A minibinder against a Halobacteriales universal stress protein

A proline, set between an arginine and a short hydrophobic strand, marks this site on a universal stress protein from Halobacteriales. All structures and binding effects described here are inferred by computation, not observed in experiments.

Target sequence: MDASGRPVATGLLVYRYRTNVYHVALPIAPEDAYVEEKVAAVVGLPHATDAVRVTLVHVAESGTDVASVPAVADALAQFDAADVAAETVRGEGRPSEALLEAAAERDADCICVAGRDRSPAGKRQLTPGSQQILLTADRPVLVAGSVEADRGADHV

Starting binder, 88 residues: DKDYKYPFYIEFPKKEAEFMKKLVKEVFGDKADEVAKKAKLKYEKDGLEVLPAKGFSNLSEEEREKMSLIMMFVRLGYKPILDYLKER

Co-folded model of the target and the binder:
């Protein structure tokens, strides 16, 4: 307790803010095409540097140094550059199931998946794994945008 | 086309969507419908879609801060968020 009358824990919400307890579970595939979109989505959350931390879920064989996998290392570097705390976990089995299991085990506040802002038809288009997550998740799902639709002539 | 940076969105399952609707009503009172409309909250049969980067741009700074707290922490239940916001 505090002589100024400012209790250290005035409410659960303030406590969660001060301890970076808003958890995002976020999958990284071996040659993940959506690392930038997923990082941008998390970094774009309110108070991301102060109140958000990330668990990067990567499916790999036992013994794999997950943090050294190029796409995982890339995601870690981008989160570090943005001052967002991130850690890694190795999953097993199908990526969508590994993600849901990791999120449940850590009681994640939300799950991040890749999605697309624009498709050739002008509508949102999700990857099959992301669609399955949206249909089955029991917590909020952060759907990252996609820039894949614009890879045409710009890559000359 | 400058819209390639279309905002990311959050899809809330039915339980959290119901909590968010209650929170918006309690926090904003008579202005709740106006705030939800300005924020472009898309209440659906089985959930709620929120586009914080783009939808919240129409809110005042105070409205945006409150909506951001509601959006991020709705899983704690509506009472903890109400208690925090009423202490202000």
């Amino acid at each position: 307790m505090d002589a100024s009358g400012r209790p250290v824990a005035t409410g659960l919400l303030v406590y969660r803010y001060r301890t970076n307890v808003y958890h995002v579970a976020l999958p990284i595939a071996p040659e993940d095409a959506y690392v930038e979109e997923k990082v941008a989505a998390v970094v774009g959350l309110p108070h991301a540097t102060d109140a958000v931390r990330v668990t990067l879920v990567h499916v790999a064989e036992s013994g794999t140094d997950v943090a050294s996998v190029p796409a995982v290392a890339d995601a870690l570097a981008q989160f570090d550059a943005a001052d967002v705390a991130a850690e890694t976990v190795r999953g097993e089995g199908r990526p969508s199931e590994a993600l849901l299991e990791a999120a449940a085990e850590r009681d994640a506040d939300c799950i991040c998946v890749a999605g697309r802002d624009r498709s050739p038809a002008g509508k949102r288009q999700l990857t099959p794994g992301s669609q399955q997550i949206l249909l089955t998740a029991d917590r909020p799902v952060l759907v990252a945008g996609s820039v894949e639709a614009d890879r045409g002539a710009d890559h000359v | 086309d400058k819209d390639y940076k279309y905002p990311f969105y959050i899809e809330f399952p039915k339980k959290e969507a119901e909590f968010m609707k209650k929170l918006v009503k309690e926090v904003f009172g008579d202005k709740a419908d106006e705030v939800a409309k300005k924020a472009k909250l898309k209440y659906e049969k089985d959930g709620l879609e929120v586009l914080p980067a783009k939808g919240f741009s129409n809110l005042s700074e105070e409205e945006r801060e409150k909506m951001s707290l509601i959006m991020m922490f709705v899983r704690l239940g509506y009472k903890p968020i109400l208690d925090y916001l009423k202490e202000r």

That proline is target P140. The binder's first strand pairs with the target strand after it, through backbone hydrogen bonds from binder Y9 to target V143 and from binder E11 to target V141. The binder's third helix lies across target Y17, Y22 and P46. Each candidate makes one substitution in the reference, the best binder so far, which is initially the starting design.

The first candidate is F73Y, in the third helix, where the phenylalanine packs on target Y17 and Y22. It is predicted to be harmless, and the reference stands. The pose shifts, and the tyrosine lies against target L13, R16 and Y22. Keeping the ring probably preserves the packing, with no evident benefit from the hydroxyl.

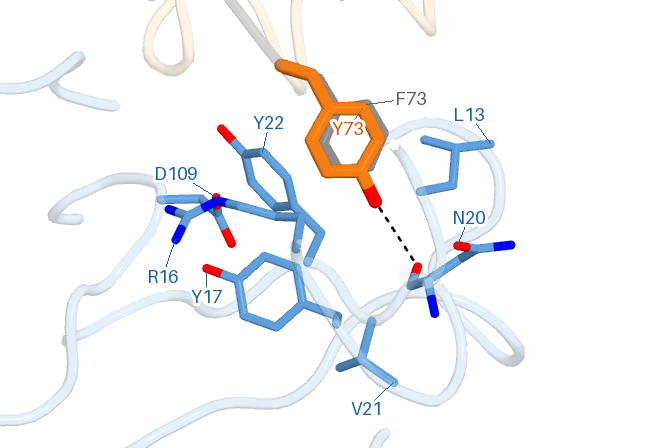
F73Y near target L13, R16, Y17 and Y22, with the old side chain gray, the new one orange and target residues blue. In every panel, a dashed line is a polar contact in that particular model; a bond that most other predictions lack is treated as absent in the text.

One turn earlier, L69I replaces a leucine resting on target Y17. This is a predicted gain, and the candidate becomes the reference. The isoleucine makes no lasting contact with the target, so the contacts do not explain the improvement.

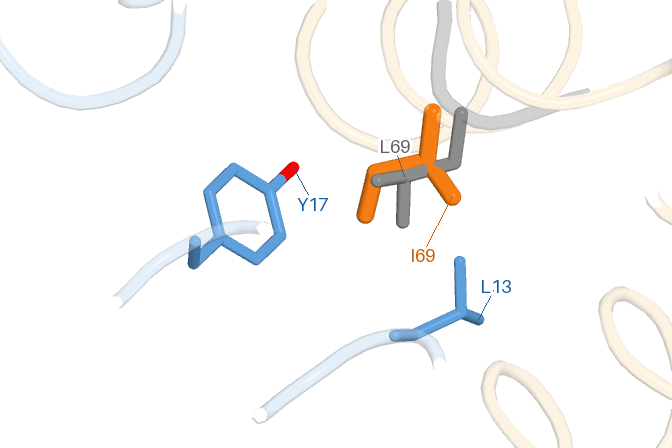
L69I with target L13 and Y17.

F73E puts a carboxylate in place of the ring, which in this reference packs on target R16. The substitution is predicted to be very damaging and is dropped. No reliable binding pose emerges. Although glutamate could in principle pair with arginine, the position seems to need a broad, flat side chain more than a complementary charge.

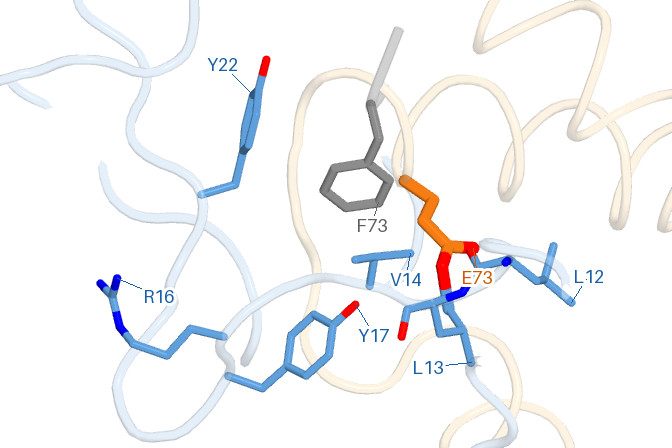
F73E with target L13, R16, Y17 and Y22.

M72Q changes a third-helix methionine lying against target Y22 and P46. By the model, this candidate is much less likely to bind. The glutamine only grazes target Y17 and Y22, the pose moves, and the salt bridge from binder E49 to target R124 disappears. The two side chains are similar in length, so the likely problem is a polar amide between rings that suit a greasy partner.

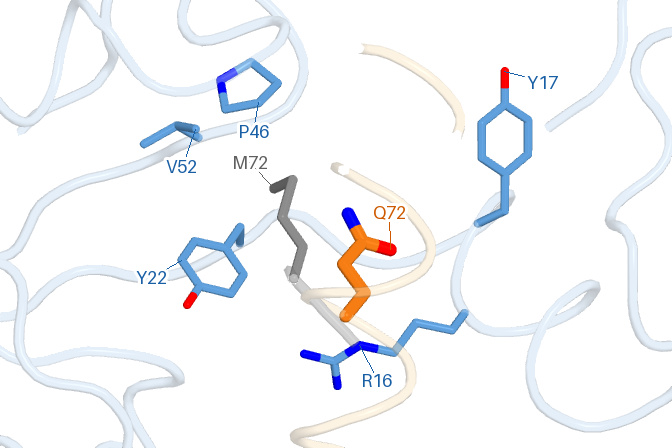
M72Q with target Y17, Y22 and P46.

Near the end of the fourth helix, E87Y replaces a glutamate touching target A9. Neither gain nor loss is predicted. The tyrosine finds no stable partner, and the shifted pose lacks the salt bridge between binder E49 and target R124, which suggests that this bridge is dispensable.

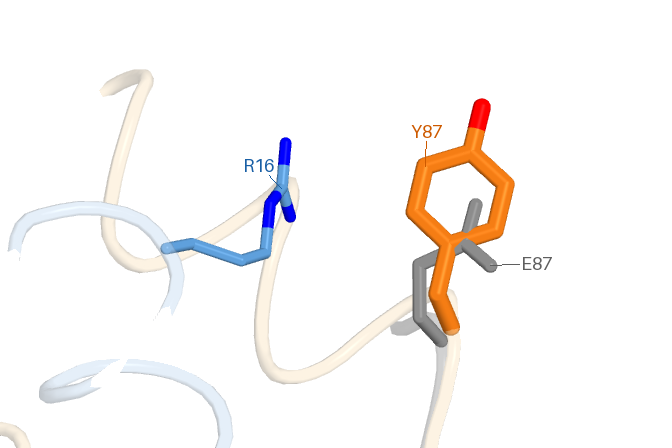
E87Y near target R16, with the old binder overlaid on the new pose.

F73I exchanges the ring packed on target R16 for a branched aliphatic group. The result is a large predicted loss, and the model cannot place the binder with confidence. Hydrophobicity alone appears insufficient: tyrosine serves here while glutamate and isoleucine do not, pointing to a need for an aromatic ring.

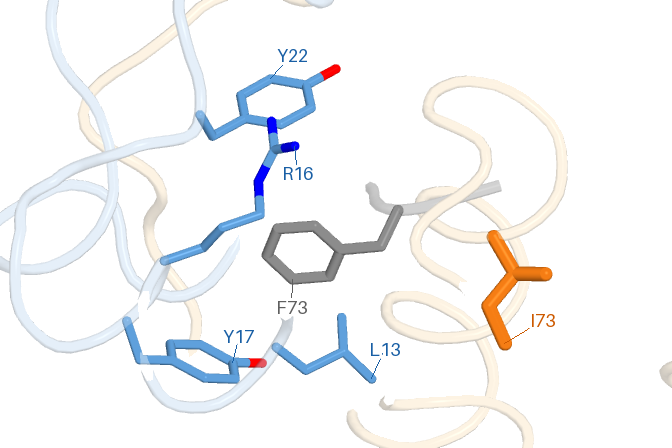
F73I, placed on the reference pose, with target L13, R16, Y17 and Y22.

E87V gives the glutamate beside target A9 a small hydrophobic replacement. It is predicted to be tolerated, without displacing the reference. As with tyrosine, the side chain has no persistent contact, the pose shifts, and binder E49 parts from target R124. This peripheral position seems to contribute little.

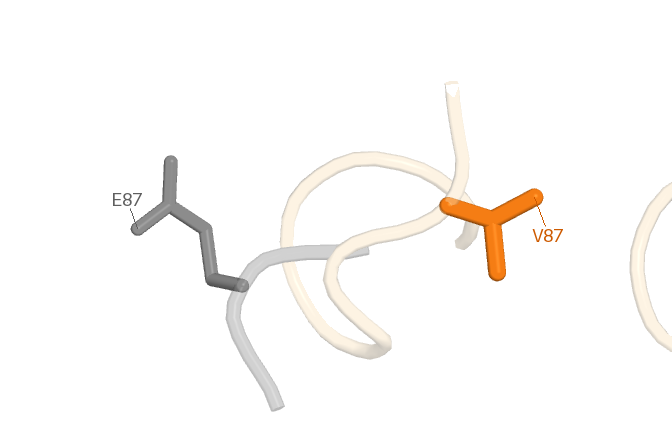
E87V, with the old binder overlaid on the new pose and no target residue close enough to draw.

Back in the third helix, M71F alters a methionine that packs on target P46. It is predicted to be strongly harmful. The phenylalanine still reaches that proline, but the binder moves. Binder Y84 picks up target A9, while binder Y6, E49 and E65 lose target A40, R124 and H47, respectively. A rigid ring may be too bulky where a flexible methionine fits.

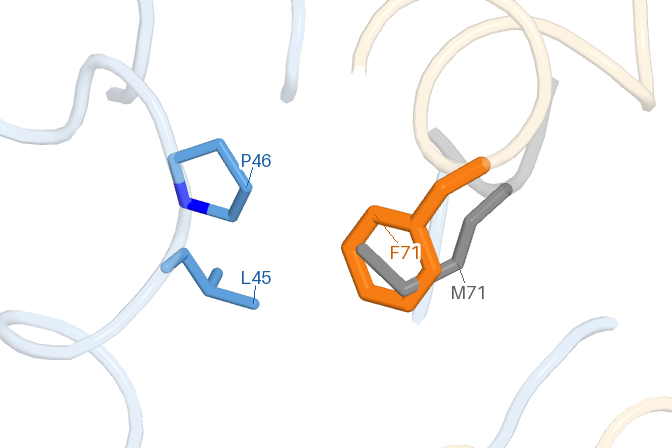
M71F with target L45 and P46.

P13W acts on the loop after the binder's first strand, where the proline sits against target R139 and P140. The candidate is far less likely to bind, by the model, which finds no convincing pose. Tryptophan plausibly crowds this close approach, and removing proline may also loosen the turn out of the strand.

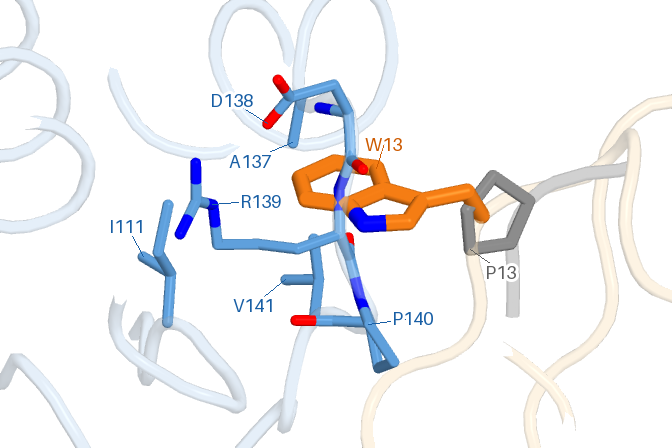
P13W, placed on the reference pose, with target D138, R139, P140 and V141.

L76A trims a third-helix leucine in contact with target L12. Predicted binding is essentially unchanged, so the leucine stays. The alanine just brushes target L13, while binder F73 gains contact with target Y22, perhaps making up for the lost packing.

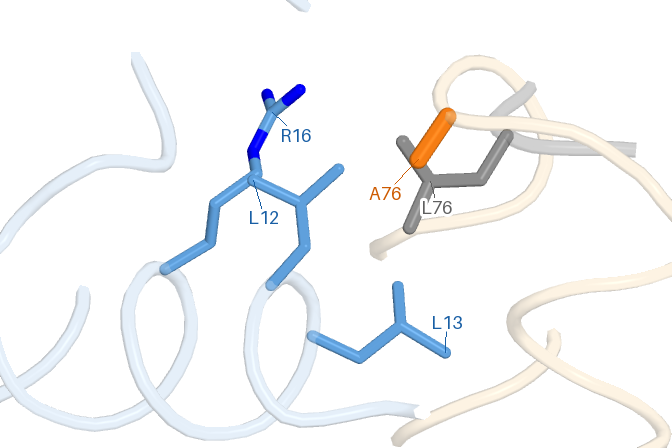
L76A with target L12, L13 and R16.

Just before the first strand, F8Y adds a hydroxyl to a ring nestled against target A41, G44 and L142. The model treats it as harmless but no better. The tyrosine keeps those partners and adds target L45. In the shifted pose, binder F73 reaches target Y22, while binder Y6 loses its hydrogen bond to target E36 and its packing on target A40. These changes may roughly cancel.

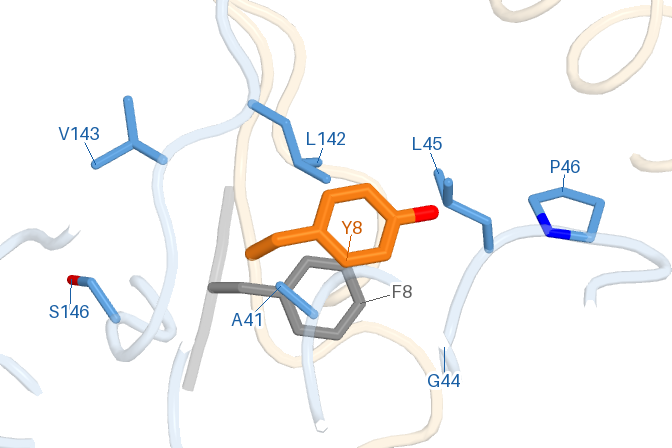
F8Y with target A41, G44, L45 and L142.

Next door, P7N replaces a loop proline whose backbone hydrogen-bonds to that of target G145. A large predicted gain makes this the reference, with L69I carried along. The asparagine packs on target G145 and hydrogen-bonds to the backbone of target S146. As the pose adjusts, binder Y4 settles on target E36 and E37, hydrogen-bonding to the former. Binder Y6 gives up target E36 and A40, and binder E49 gives up target R124. Freed from the proline ring, the loop can probably follow the target more closely.

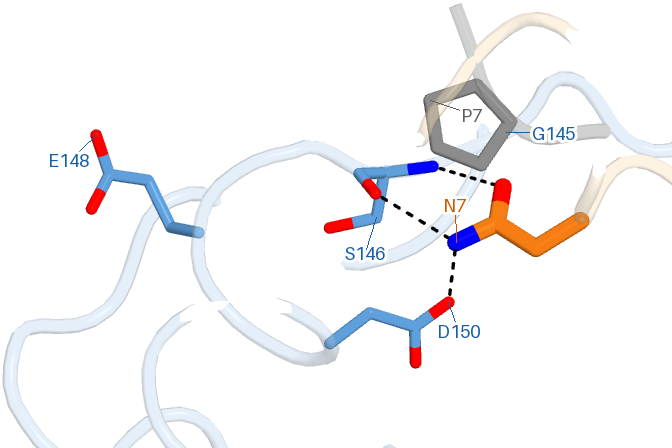
P7N with target G145 and S146.

I81A shortens a fourth-helix isoleucine that has no regular target contact in this reference. It is predicted to be severely damaging. The alanine has no such contact either, but the pose changes and binder Y4 leaves target E36 and E37. The effect looks indirect, possibly through weakened packing within the binder.

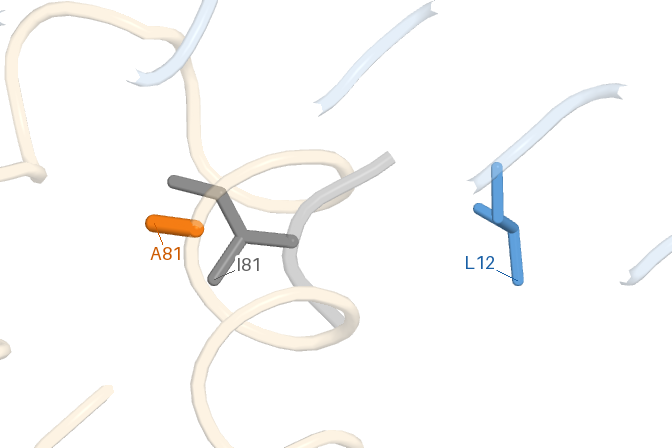
I81A with target L12.

At the amino terminus, D1S replaces an aspartate that only skims target V147. The prediction hardly moves, and the substitution is not kept. Serine holds no target residue, while binder F73 gains target L13 and binder Y84 loses target L12. The terminal charge seems unimportant.

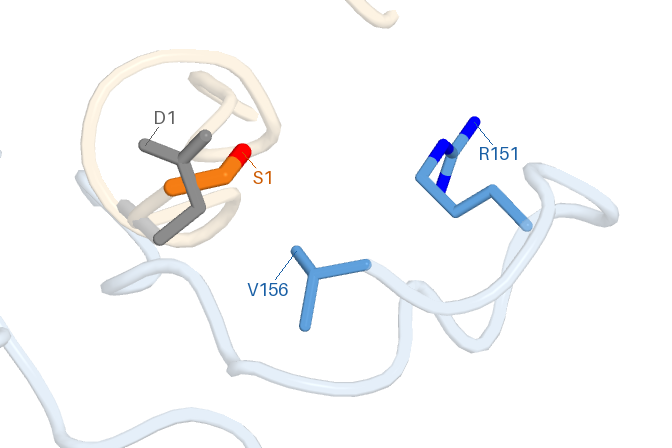
D1S with target R151 and V156.

Y9D changes the first-strand tyrosine that packs on target V143 and pairs with its backbone. This brings a heavy predicted loss. The aspartate keeps the backbone bond, packs on target R124 and forms salt bridges with target R118 and R124. Binder N7 gains a backbone bond to target G145, and binder F8 touches target L45. However, the packing on target V143 goes, and the altered pose separates binder Y4 from target E36 and E37. Exposed salt bridges probably cannot replace the ring's packing, and aspartate is also poorly suited to strands.

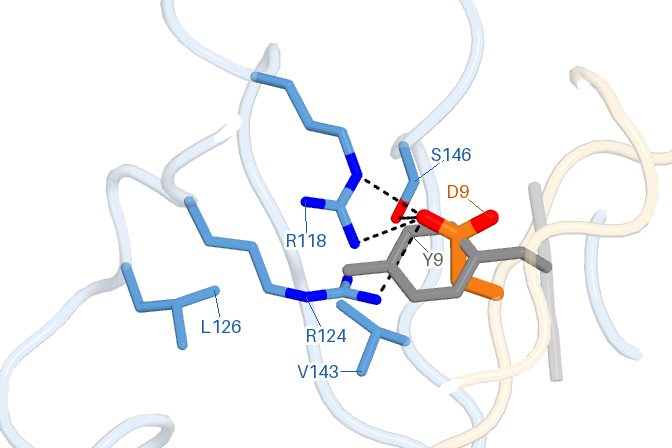
Y9D with target R118, R124 and V143.

R75E reverses a charge in the third helix. The arginine forms a salt bridge with target D107, hydrogen-bonds to the backbone of target A108, and packs on target D109, P140 and the like-charged R139. The reversal is predicted to be tolerated, with no advantage, so arginine remains. In a shifted pose, glutamate pairs with target R18 and lies against the like-charged target D109. This mixed surface appears to offer either charge both a partner and a repulsion.

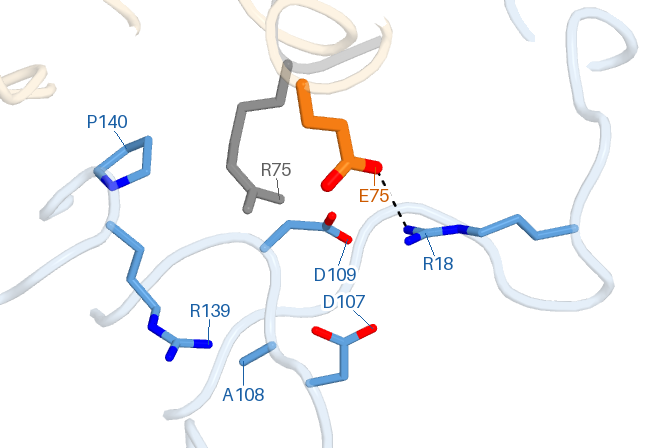
R75E with target R18, D107, D109 and R139.

D1G removes the terminal side chain that lightly touches target V147. It is predicted to be neutral and is set aside. Glycine stays clear of the target, though the backbone of binder N7 gains a hydrogen bond to target R124. As with serine, little seems to depend on the first residue.

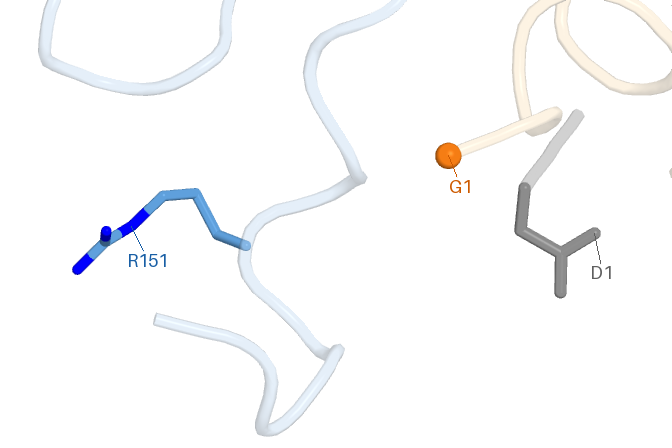
D1G with target R151.

In the binder's first helix, E16V replaces a glutamate packed on target P140. The model rates this candidate much less likely to bind. Valine makes only glancing contact with target D138, the pose moves, and binder Y4 loses target E36 and E37. The shorter, branched side chain probably cannot reach the proline, and it is also less comfortable in a helix.

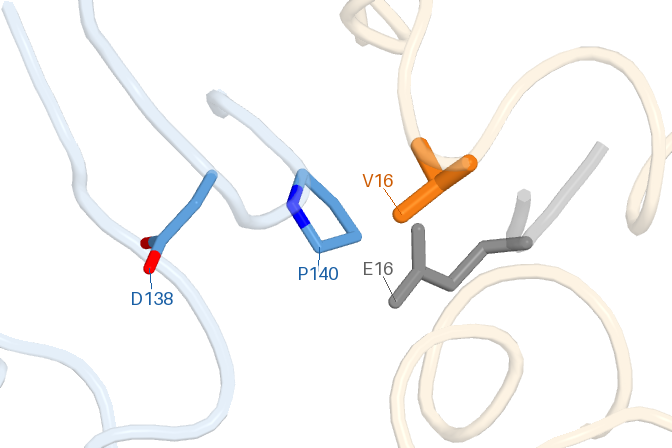
E16V with target D138 and P140.

The best design overall is P7N/L69I. It has a confidently modelled interface and is predicted to bind much better than the starting binder.

Final sequence: DKDYKYNFYIEFPKKEAEFMKKLVKEVFGDKADEVAKKAKLKYEKDGLEVLPAKGFSNLSEEEREKMSIIMMFVRLGYKPILDYLKER

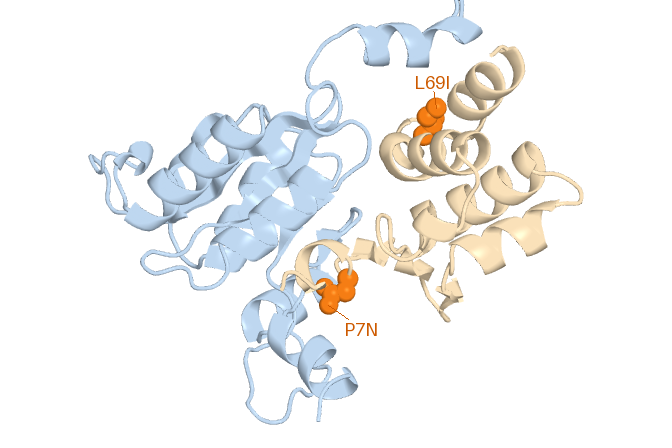
The final complex, with the target pale blue, the binder pale orange and the side chains that differ from the start as orange spheres.

For this target, the predictions favor a binder strand paired with target V141 and V143, with aromatic rings at binder positions 8 and 9. Ahead of it, they prefer asparagine to proline at position 7, in a loop that lets binder Y4 reach target E36 and E37. Around target P140, they favor the compact binder P13 and the long side chain of binder E16. In the third helix, they favor flexible, nonpolar methionines at 71 and 72 against target P46, an aromatic ring at 73, and isoleucine over leucine at 69. Binder I81 is worth keeping despite its lack of steady target contact, while binder positions 1, 75, 76 and 87 accept the changes tried.

The predictions argue against bulky rings at binder positions 13 and 71, a polar amide at 72, shorter side chains at 16 and 81, and trading the ring at 9 or 73 for a negative charge, even with a target arginine close by.